Mutating a minibinder against a Mycobacteriales monooxygenase

The target is the antibiotic biosynthesis monooxygenase from Mycobacteriales.

Target sequence: MHTAFIRVRVRPEHAERAARAMLGLVEPTLAEPGCITYEFYRDLDDPGLFHCFEHWDTRQSLDDHGSTVHVRAFLDEFGPVIEQWDSHHTVGLS

Starting binder sequence: SEEEELVLRVVKEILRKAGVLDDEELEKVKSPEQSEEVLDLFLEYLRKVVKEDPENTDYYDLEFRLMKILAAYKQGSEDLVEIAEDILEELN

Predicted starting complex, target first:
């Protein structure tokens, strides 16, 4: 199992549109081979900050996810307004 | 144009930093219009990095920066120059 925590920051004026687009990724991503968990959360303190929590059965499944049409389309539209993107790749303690 | 040259410089710096292309290969990248070909090369290289060093996850950040600058170019983003300059600074 491969676990990733992603932070995505957009300028606040884009936050509502970005939130809707991120939600639009959830259903197609959950349908991908190897996707176990794919959830977005809005930060309570920073209006432009979102967190994504992902579980994949293998590292390869996560790498394949990055090549999907829905991820590519999202970044084609919103990439320019994303101010910060950080990914943290982890293994579970439990 | 000057914007095209700036975008091309950013793309080449990302590819150089990732180790995807050497200097000779980088000279063959002539236009940001080659964006799909460039992205495919980057992804093929990433698969190689994962096999050789499976704990290396630095390439995700480089992939994002590549996708961001190419998206900004395709959209004709008003912030293109700022985005390009920010990425070059981050790579330094």
């Amino acid at each position: 199992m491969h676990t990733a925590f992603i932070r995505v920051r957009v300028r606040p004026e884009h936050a509502e549109r970005a939130a809707r687009a991120m939600l639009g990724l959830v259903e197609p991503t959950l349908a991908e081979p190897g996707c176990i968990t794919y959830e977005f959360y809005r930060d309570l303190d920073d209006p432009g900050l979102f967190h994504c929590f992902e579980h994949w059965d293998t590292r390869q499944s996560l790498d394949d996810h990055g090549s999907t049409v829905h991820v590519r389309a999202f970044l084609d539209e919103f990439g320019p307004v994303i101010e910060q993107w950080d990914s943290h790749h982890t293994v579970g303690l439990s | 144009s000057e914007e095209e040259e700036l975008v091309l410089r950013v793309v080449k710096e990302i590819l150089r930093k990732a180790g995807v292309l050497d200097d000779e290969e980088l000279e063959k990248v002539k236009s940001p219009e080659q964006s799909e070909e460039v992205l495919d090369l980057f992804l093929e290289y990433l698969r190689k990095v994962v096999k050789e060093d499976p704990e290396n996850t630095d390439y995700y950040d480089l992939e994002f920066r590549l996708m961001k600058i190419l998206a900004a170019y395709k959209q004709g983003s008003e912030d293109l120059v700022e985005i390009a300059e920010d990425i070059l600074e981050e790579l330094n």

Every structure and every effect on binding described here is a computer prediction, not a measurement.

Binder K68, in helix 4, rests against target G79 and P80 and hydrogen-bonds to the backbone of target I82. Is the effect of K68->F on affinity positive, negative, or null?

Prediction: Strongly negative. The mutant cannot be placed on the target with confidence, so the starting design remains the current lead. A rigid ring probably fits poorly here, and it cannot donate lysine's hydrogen bond.

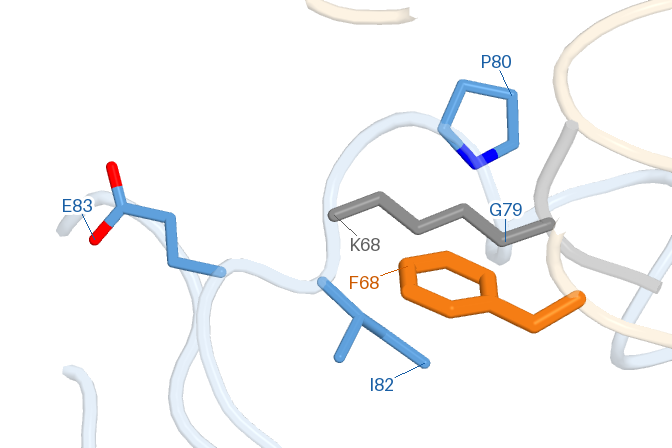
K68->F beside target G79, P80, I82 and E83, with the old side chain gray, the new one orange and target residues blue. Each close-up shows one of several predicted models, with close polar atoms joined by dashes; some don't hold up in repeat predictions, and the text doesn't count them.

Binder L43, in helix 3, only grazes target S67 and R72. True or false: L43->D would cost the binder some of its binding to the target.

Prediction: False; it gains binding. D43 hydrogen-bonds to target S67 and forms a salt bridge with target R72. A carboxylate seems to suit this polar, positively charged patch better than a hydrocarbon. The mutant becomes the current lead.

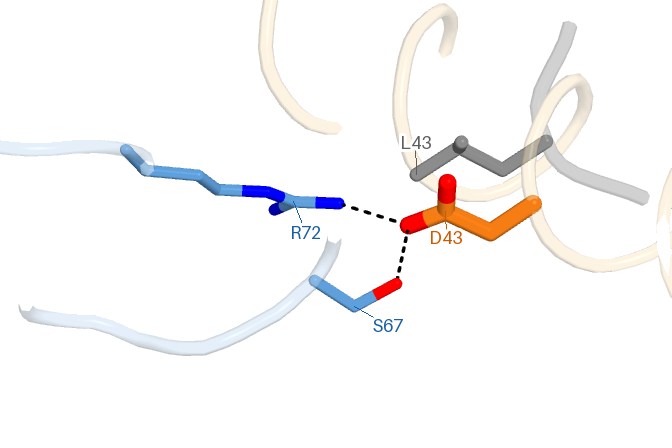
L43->D with target S67 and R72.

Binder R47, also in helix 3, lightly brushes target Q60. Would R47->T hurt the binder's grip on the target?

Prediction: No, binding should hold steady. T47 gains a hydrogen bond to target Q60, while binder Y59 loses its hydrogen bond to target R59. The gain and loss may cancel, and the current lead keeps R47.

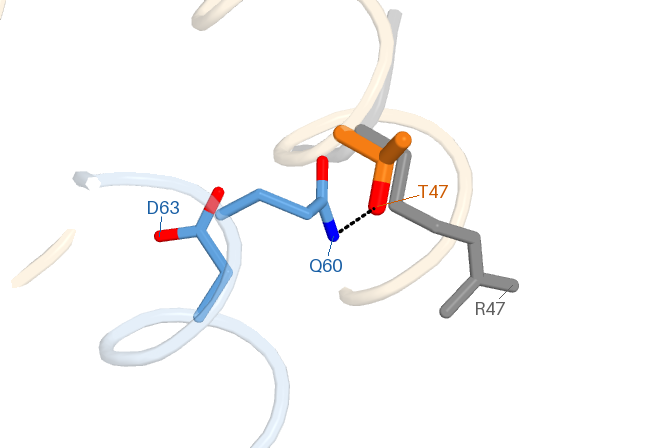
R47->T with target Q60 and D63.

Binder F64, in helix 4, nestles against the hydrophobic target residues L75, I82 and W85. Is the effect of F64->W on affinity positive, negative, or null?

Prediction: Negative. W64 still meets target I82 and W85 but loses L75. Binder Y60 also parts from target L62, and binder D61 loses its hydrogen bond to target S87. The larger ring probably shifts its neighbors out of place, and F64 stays.

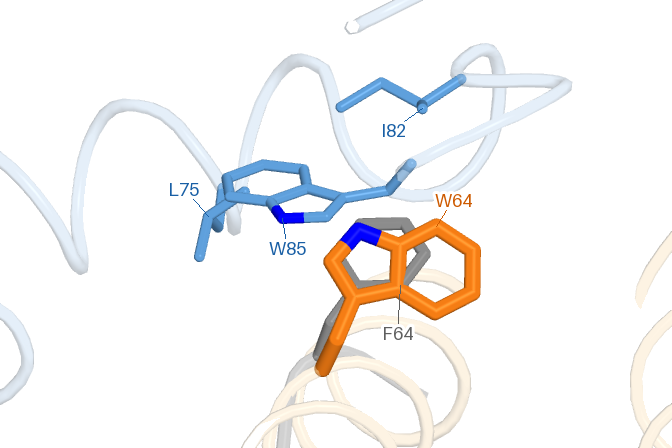
F64->W with target L75, I82 and W85.

Binder V50, in helix 3, leans on target R59. In helix 4, F64 covers target L75, I82 and W85, while Q75 touches target P80 and hydrogen-bonds to the target backbone at D76 and E77. True or false: V50->Y/F64->V/Q75->W would cost some binding.

Prediction: True, much binding is lost, and the mutant is set aside. No reliable bound arrangement emerges. Shrinking a central hydrophobic residue while enlarging others may spoil the fit, but no single mutation can be blamed.

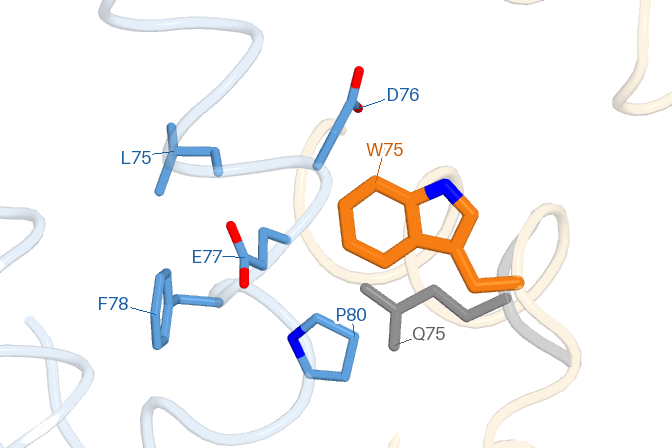
Q75->W, overlaid on the earlier design's pose, with target L75, D76, E77, F78 and P80.

Binder R47 still makes only glancing contact with target Q60. Would R47->K weaken the binder's hold?

Prediction: No, binding should stay about the same. K47 just reaches target Q60 and D64. Like the threonine result, this suggests that little depends on this side chain in the current lead, which is unchanged.

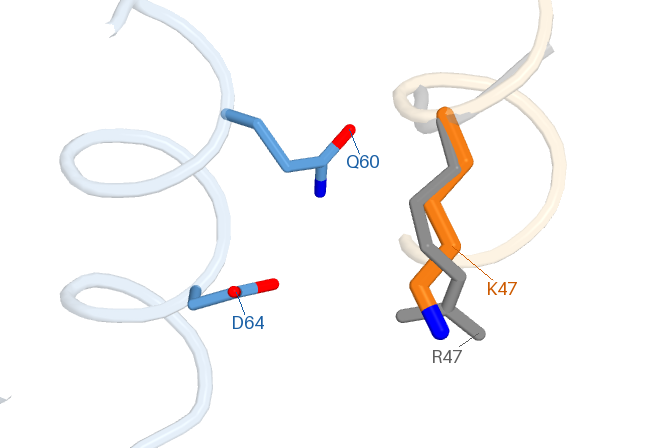
R47->K with target Q60 and D64.

Binder Q75 lies against target P80 and hydrogen-bonds to the backbone of target D76 and E77. Is the effect of Q75->A positive, negative, or null?

Prediction: Strongly negative. A75 makes no lasting contact with the target. Packing is also lost between binder Y60 and target L62, and between binder K68 and target P80. The glutamine amide likely fastens this end of helix 4 in a way a methyl group cannot, and Q75 is kept.

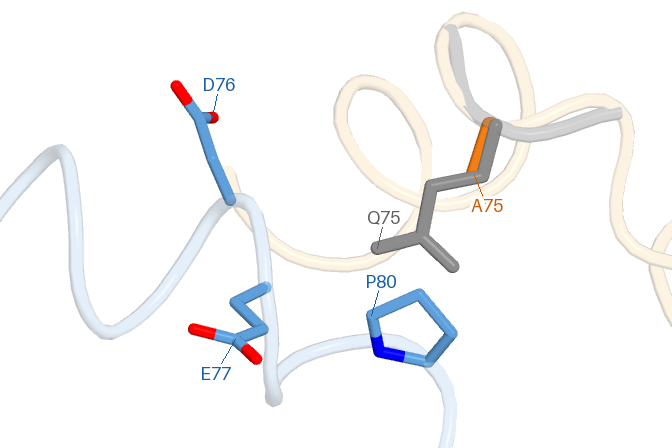
Q75->A with target D76, E77 and P80.

Binder M67, midway along helix 4, sits against target L75. True or false: M67->H would sacrifice some binding.

Prediction: False; binding improves, and H67 joins the current lead. Histidine keeps the contact with target L75, and binder L46 now meets target D63. The compact ring may let helix 3 settle closer, though the contacts at position 67 itself do not explain the gain.

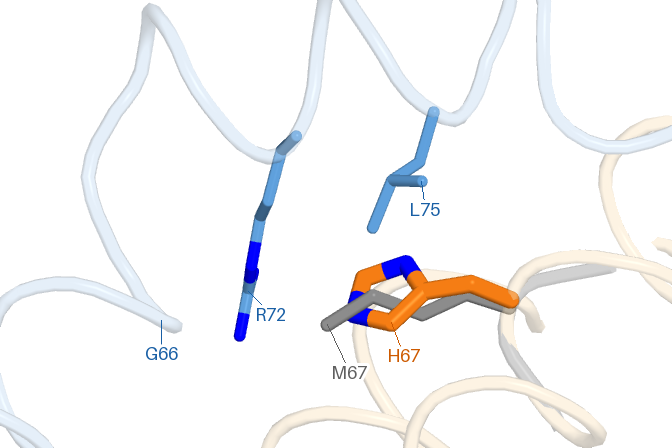
M67->H with target G66, R72 and L75.

Binder E55, in a loop, skims target R59. In helix 4, D61 hydrogen-bonds to target S87, and F64 contacts target L75, I82 and W85. Would E55->W/D61->T/F64->M hurt the binder's grip?

Prediction: Yes, it would weaken binding, so the current lead stands. W55 only grazes target V91, as T61 does target W85. M64 retains target L75 and W85 but misses I82, and binder Y60 loses target L62. Poorer hydrophobic coverage is a plausible cause, but the mutations' effects cannot be separated.

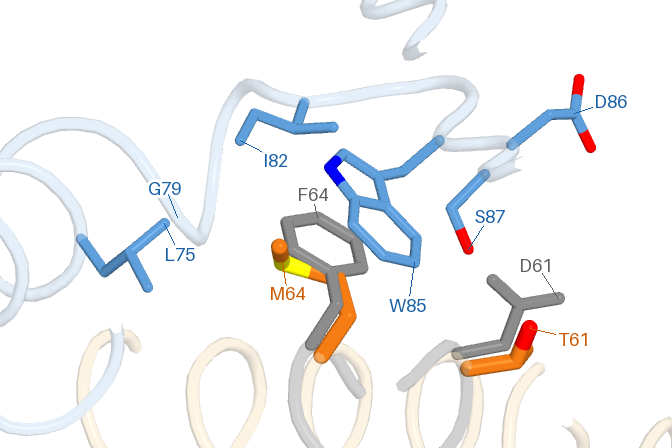
F64->M and D61->T with target L75, I82, W85 and S87.

Binder K68 runs along target G79 and P80 and hydrogen-bonds to the backbone of target I82. Is the effect of K68->R on affinity positive, negative, or null?

Prediction: Negative. R68 preserves the hydrogen bond and the contact with target G79, but loses P80. Positive charge alone appears insufficient, perhaps because arginine's broad tip fits less well. Lysine stays.

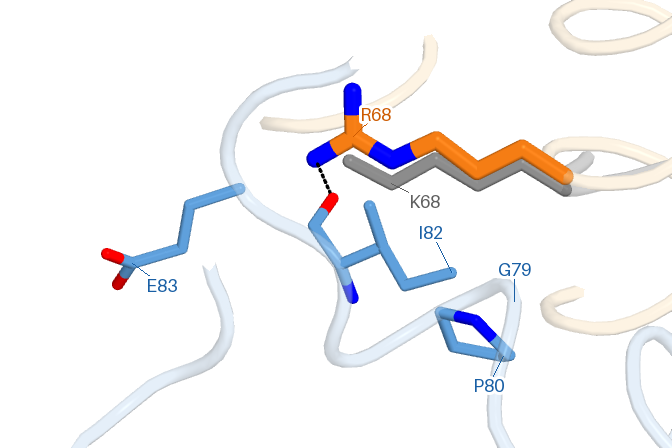
K68->R with target G79, P80, I82 and E83.

Methionine is unbranched, like the binder lysine that meets target G79, P80 and I82, but uncharged. True or false: K68->M would cost the binder some binding.

Prediction: True, binding is lost, and the mutation is dropped. M68 makes only faint contact with those residues and lacks the hydrogen bond, while binder E36 ends up near the like-charged target D76. Together, the substitutions at 68 suggest that both lysine's slender shape and its amino group matter.

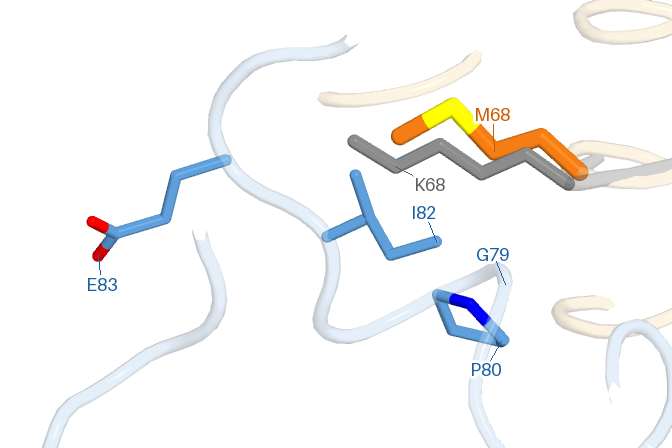
K68->M with target G79, P80, I82 and E83.

Binder K74, in helix 4, forms a salt bridge with target D76. Would K74->Y loosen the binder's grip?

Prediction: Yes, it would weaken binding greatly. Y74 finds no stable partner on the target. The charge pair is probably an important anchor that a neutral ring cannot replace, and the current lead retains K74.

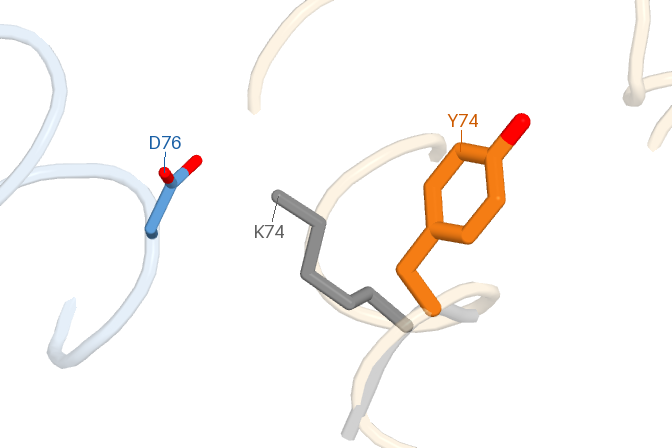
K74->Y with target D76.

Binder V50 presses against target R59 from helix 3. Is the effect of V50->S on affinity positive, negative, or null?

Prediction: Strongly positive. S50 maintains that packing and adds hydrogen bonds to target R59 and D63. A small hydroxyl likely satisfies these charged groups, as valine cannot, without crowding them. This mutant becomes the current lead.

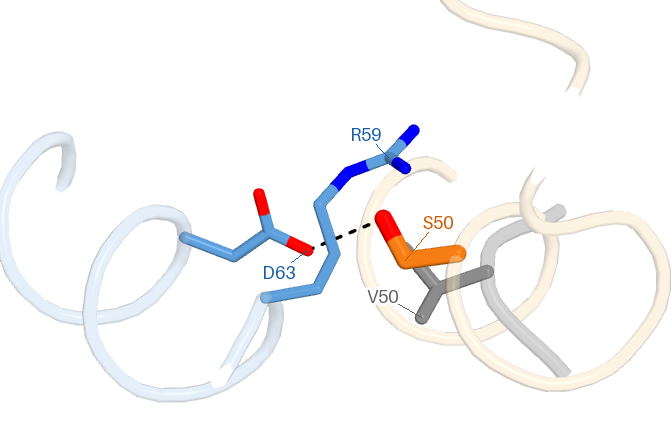
V50->S with target R59 and D63.

In the current lead, H67 contacts target R72 and L75. Binder A72, in helix 4, rests on target P80, which binder loop residue S77 scarcely reaches. True or false: H67->V/A72->Y/S77->L would reduce binding.

Prediction: True, binding falls sharply, and none of these mutations is kept. V67 holds target L75 but loses R72. Y72 and L77 both lie against target P80, and Y72 hydrogen-bonds to its backbone. However, binder K68 no longer packs against target G79 and P80, and binder D43 loses its hydrogen bond to target S67. The added bulk may displace K68, though the change at 67 could also contribute.

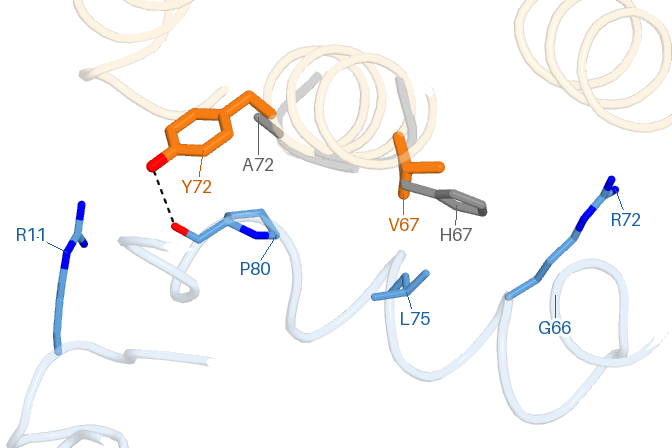
H67->V and A72->Y with target R11, G66, R72, L75 and P80.

Binder D61 hydrogen-bonds to S87 on a target strand. Would D61->R hurt the binder's hold on the target?

Prediction: Yes, severely, and the current lead is unchanged. The modelled complex is too uncertain for its contacts to explain why. A long, positive side chain may simply be hard to accommodate beside this strand.

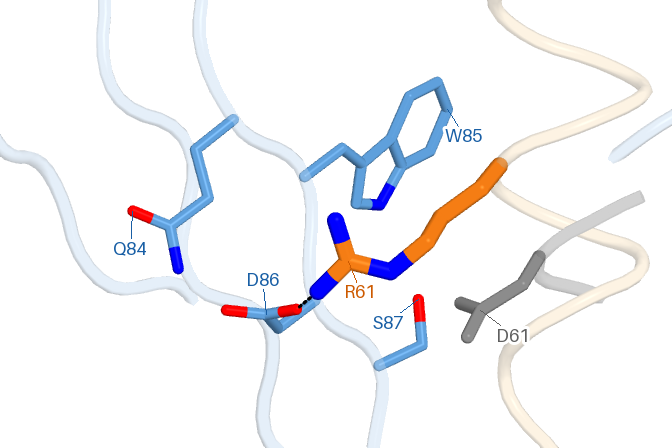
D61->R with target Q84, W85, D86 and S87.

Binder S50 and the helix 4 residue Y60 both hydrogen-bond to target R59 and D63, and Y60 also packs against target L62 and H89. Binder P54, in a loop, hydrogen-bonds to target R59 through its backbone. Is the effect of S50->Y/P54->Y/Y60->W positive, negative, or null?

Prediction: Strongly negative, so the mutant is discarded. Y54 packs against and hydrogen-bonds to target R59, but Y50 merely brushes target D63, and W60 moves to target L75 and W85. Binder L39 gains a backbone hydrogen bond to target R72, while binder L46, T57 and D61 lose their contacts with target D63, H89 and S87, respectively. The larger rings together probably dismantle the polar network around target R59 and D63.

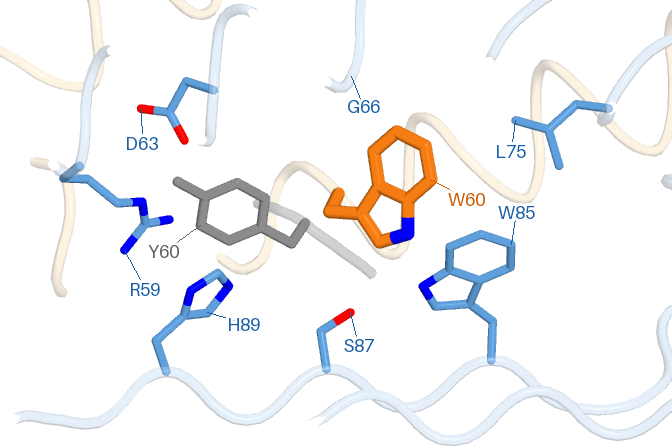
Y60->W with target R59, D63, L75, W85 and H89.

Binder E44, in helix 3, and Y59, in helix 4, have no persistent target contact in the current lead, while D61 hydrogen-bonds to target S87. True or false: E44->K/Y59->I/D61->T would cost some binding.

Prediction: False; the mutant gains binding and becomes the current lead. K44 has no steady partner, and I59 and T61 only graze target R59 and S87, respectively. Binder L39 and R47 gain packing against target R72 and D64, respectively, while binder D43 loses its hydrogen bond to target S67. Helix 3 may seat better, but the contacts give no clear explanation, and no mutation can be credited alone.

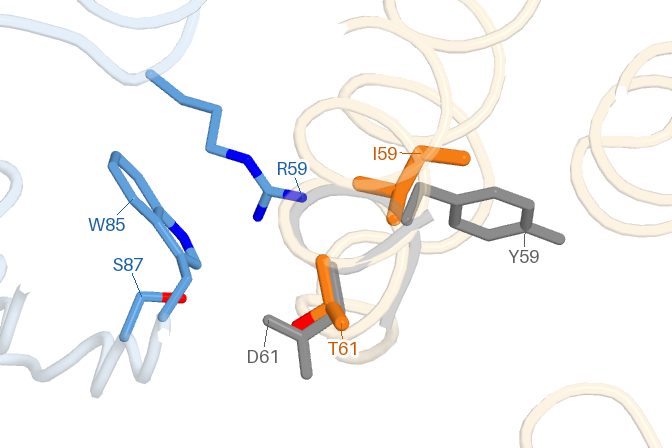
D61->T and Y59->I with target R59, W85 and S87.

That mutant is the best design overall. It carries L43->D/E44->K/V50->S/Y59->I/D61->T/M67->H and is predicted to bind far better than the start, with a confidently modelled interface.

Final binder sequence: SEEEELVLRVVKEILRKAGVLDDEELEKVKSPEQSEEVLDLFDKYLRKVSKEDPENTDIYTLEFRLHKILAAYKQGSEDLVEIAEDILEELN

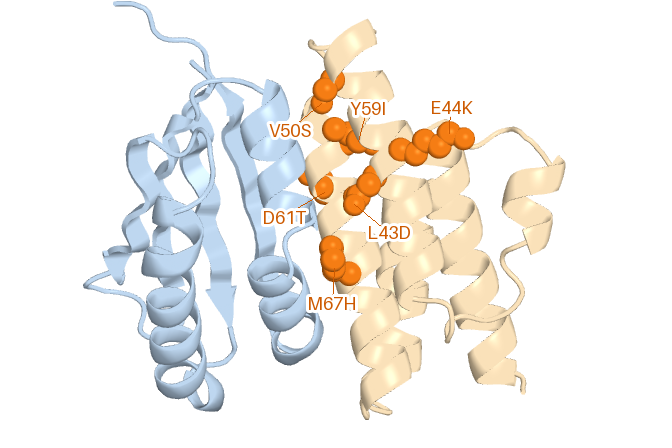
The final complex, with the target pale blue, the binder pale orange and side chains that differ from the start as orange spheres.

The predictions favor a binder whose helix 4 combines a closely fitted hydrophobic center with polar anchors. Phenylalanine at 64 covers target L75, I82 and W85, with histidine at 67 alongside, against target R72 and L75. Lysine at 68 and glutamine at 75 hydrogen-bond to the target backbone near P80, and lysine at 74 pairs with target D76. On helix 3, short polar residues do better than the hydrophobic ones they replace: aspartate at 43 faces target R72, and serine at 50 joins binder Y60 in bonding to target R59 and D63.

Binder position 47 appears to tolerate threonine or lysine, and 61 can carry aspartate or, in the final combination, threonine. The predictions argue against arginine at 61, resizing F64, and replacing binder K68, K74 or Q75. On the less direct evidence of combined mutations, they also favor keeping binder positions 50 and 72 small, since bulky rings there accompany large losses even when new contacts form.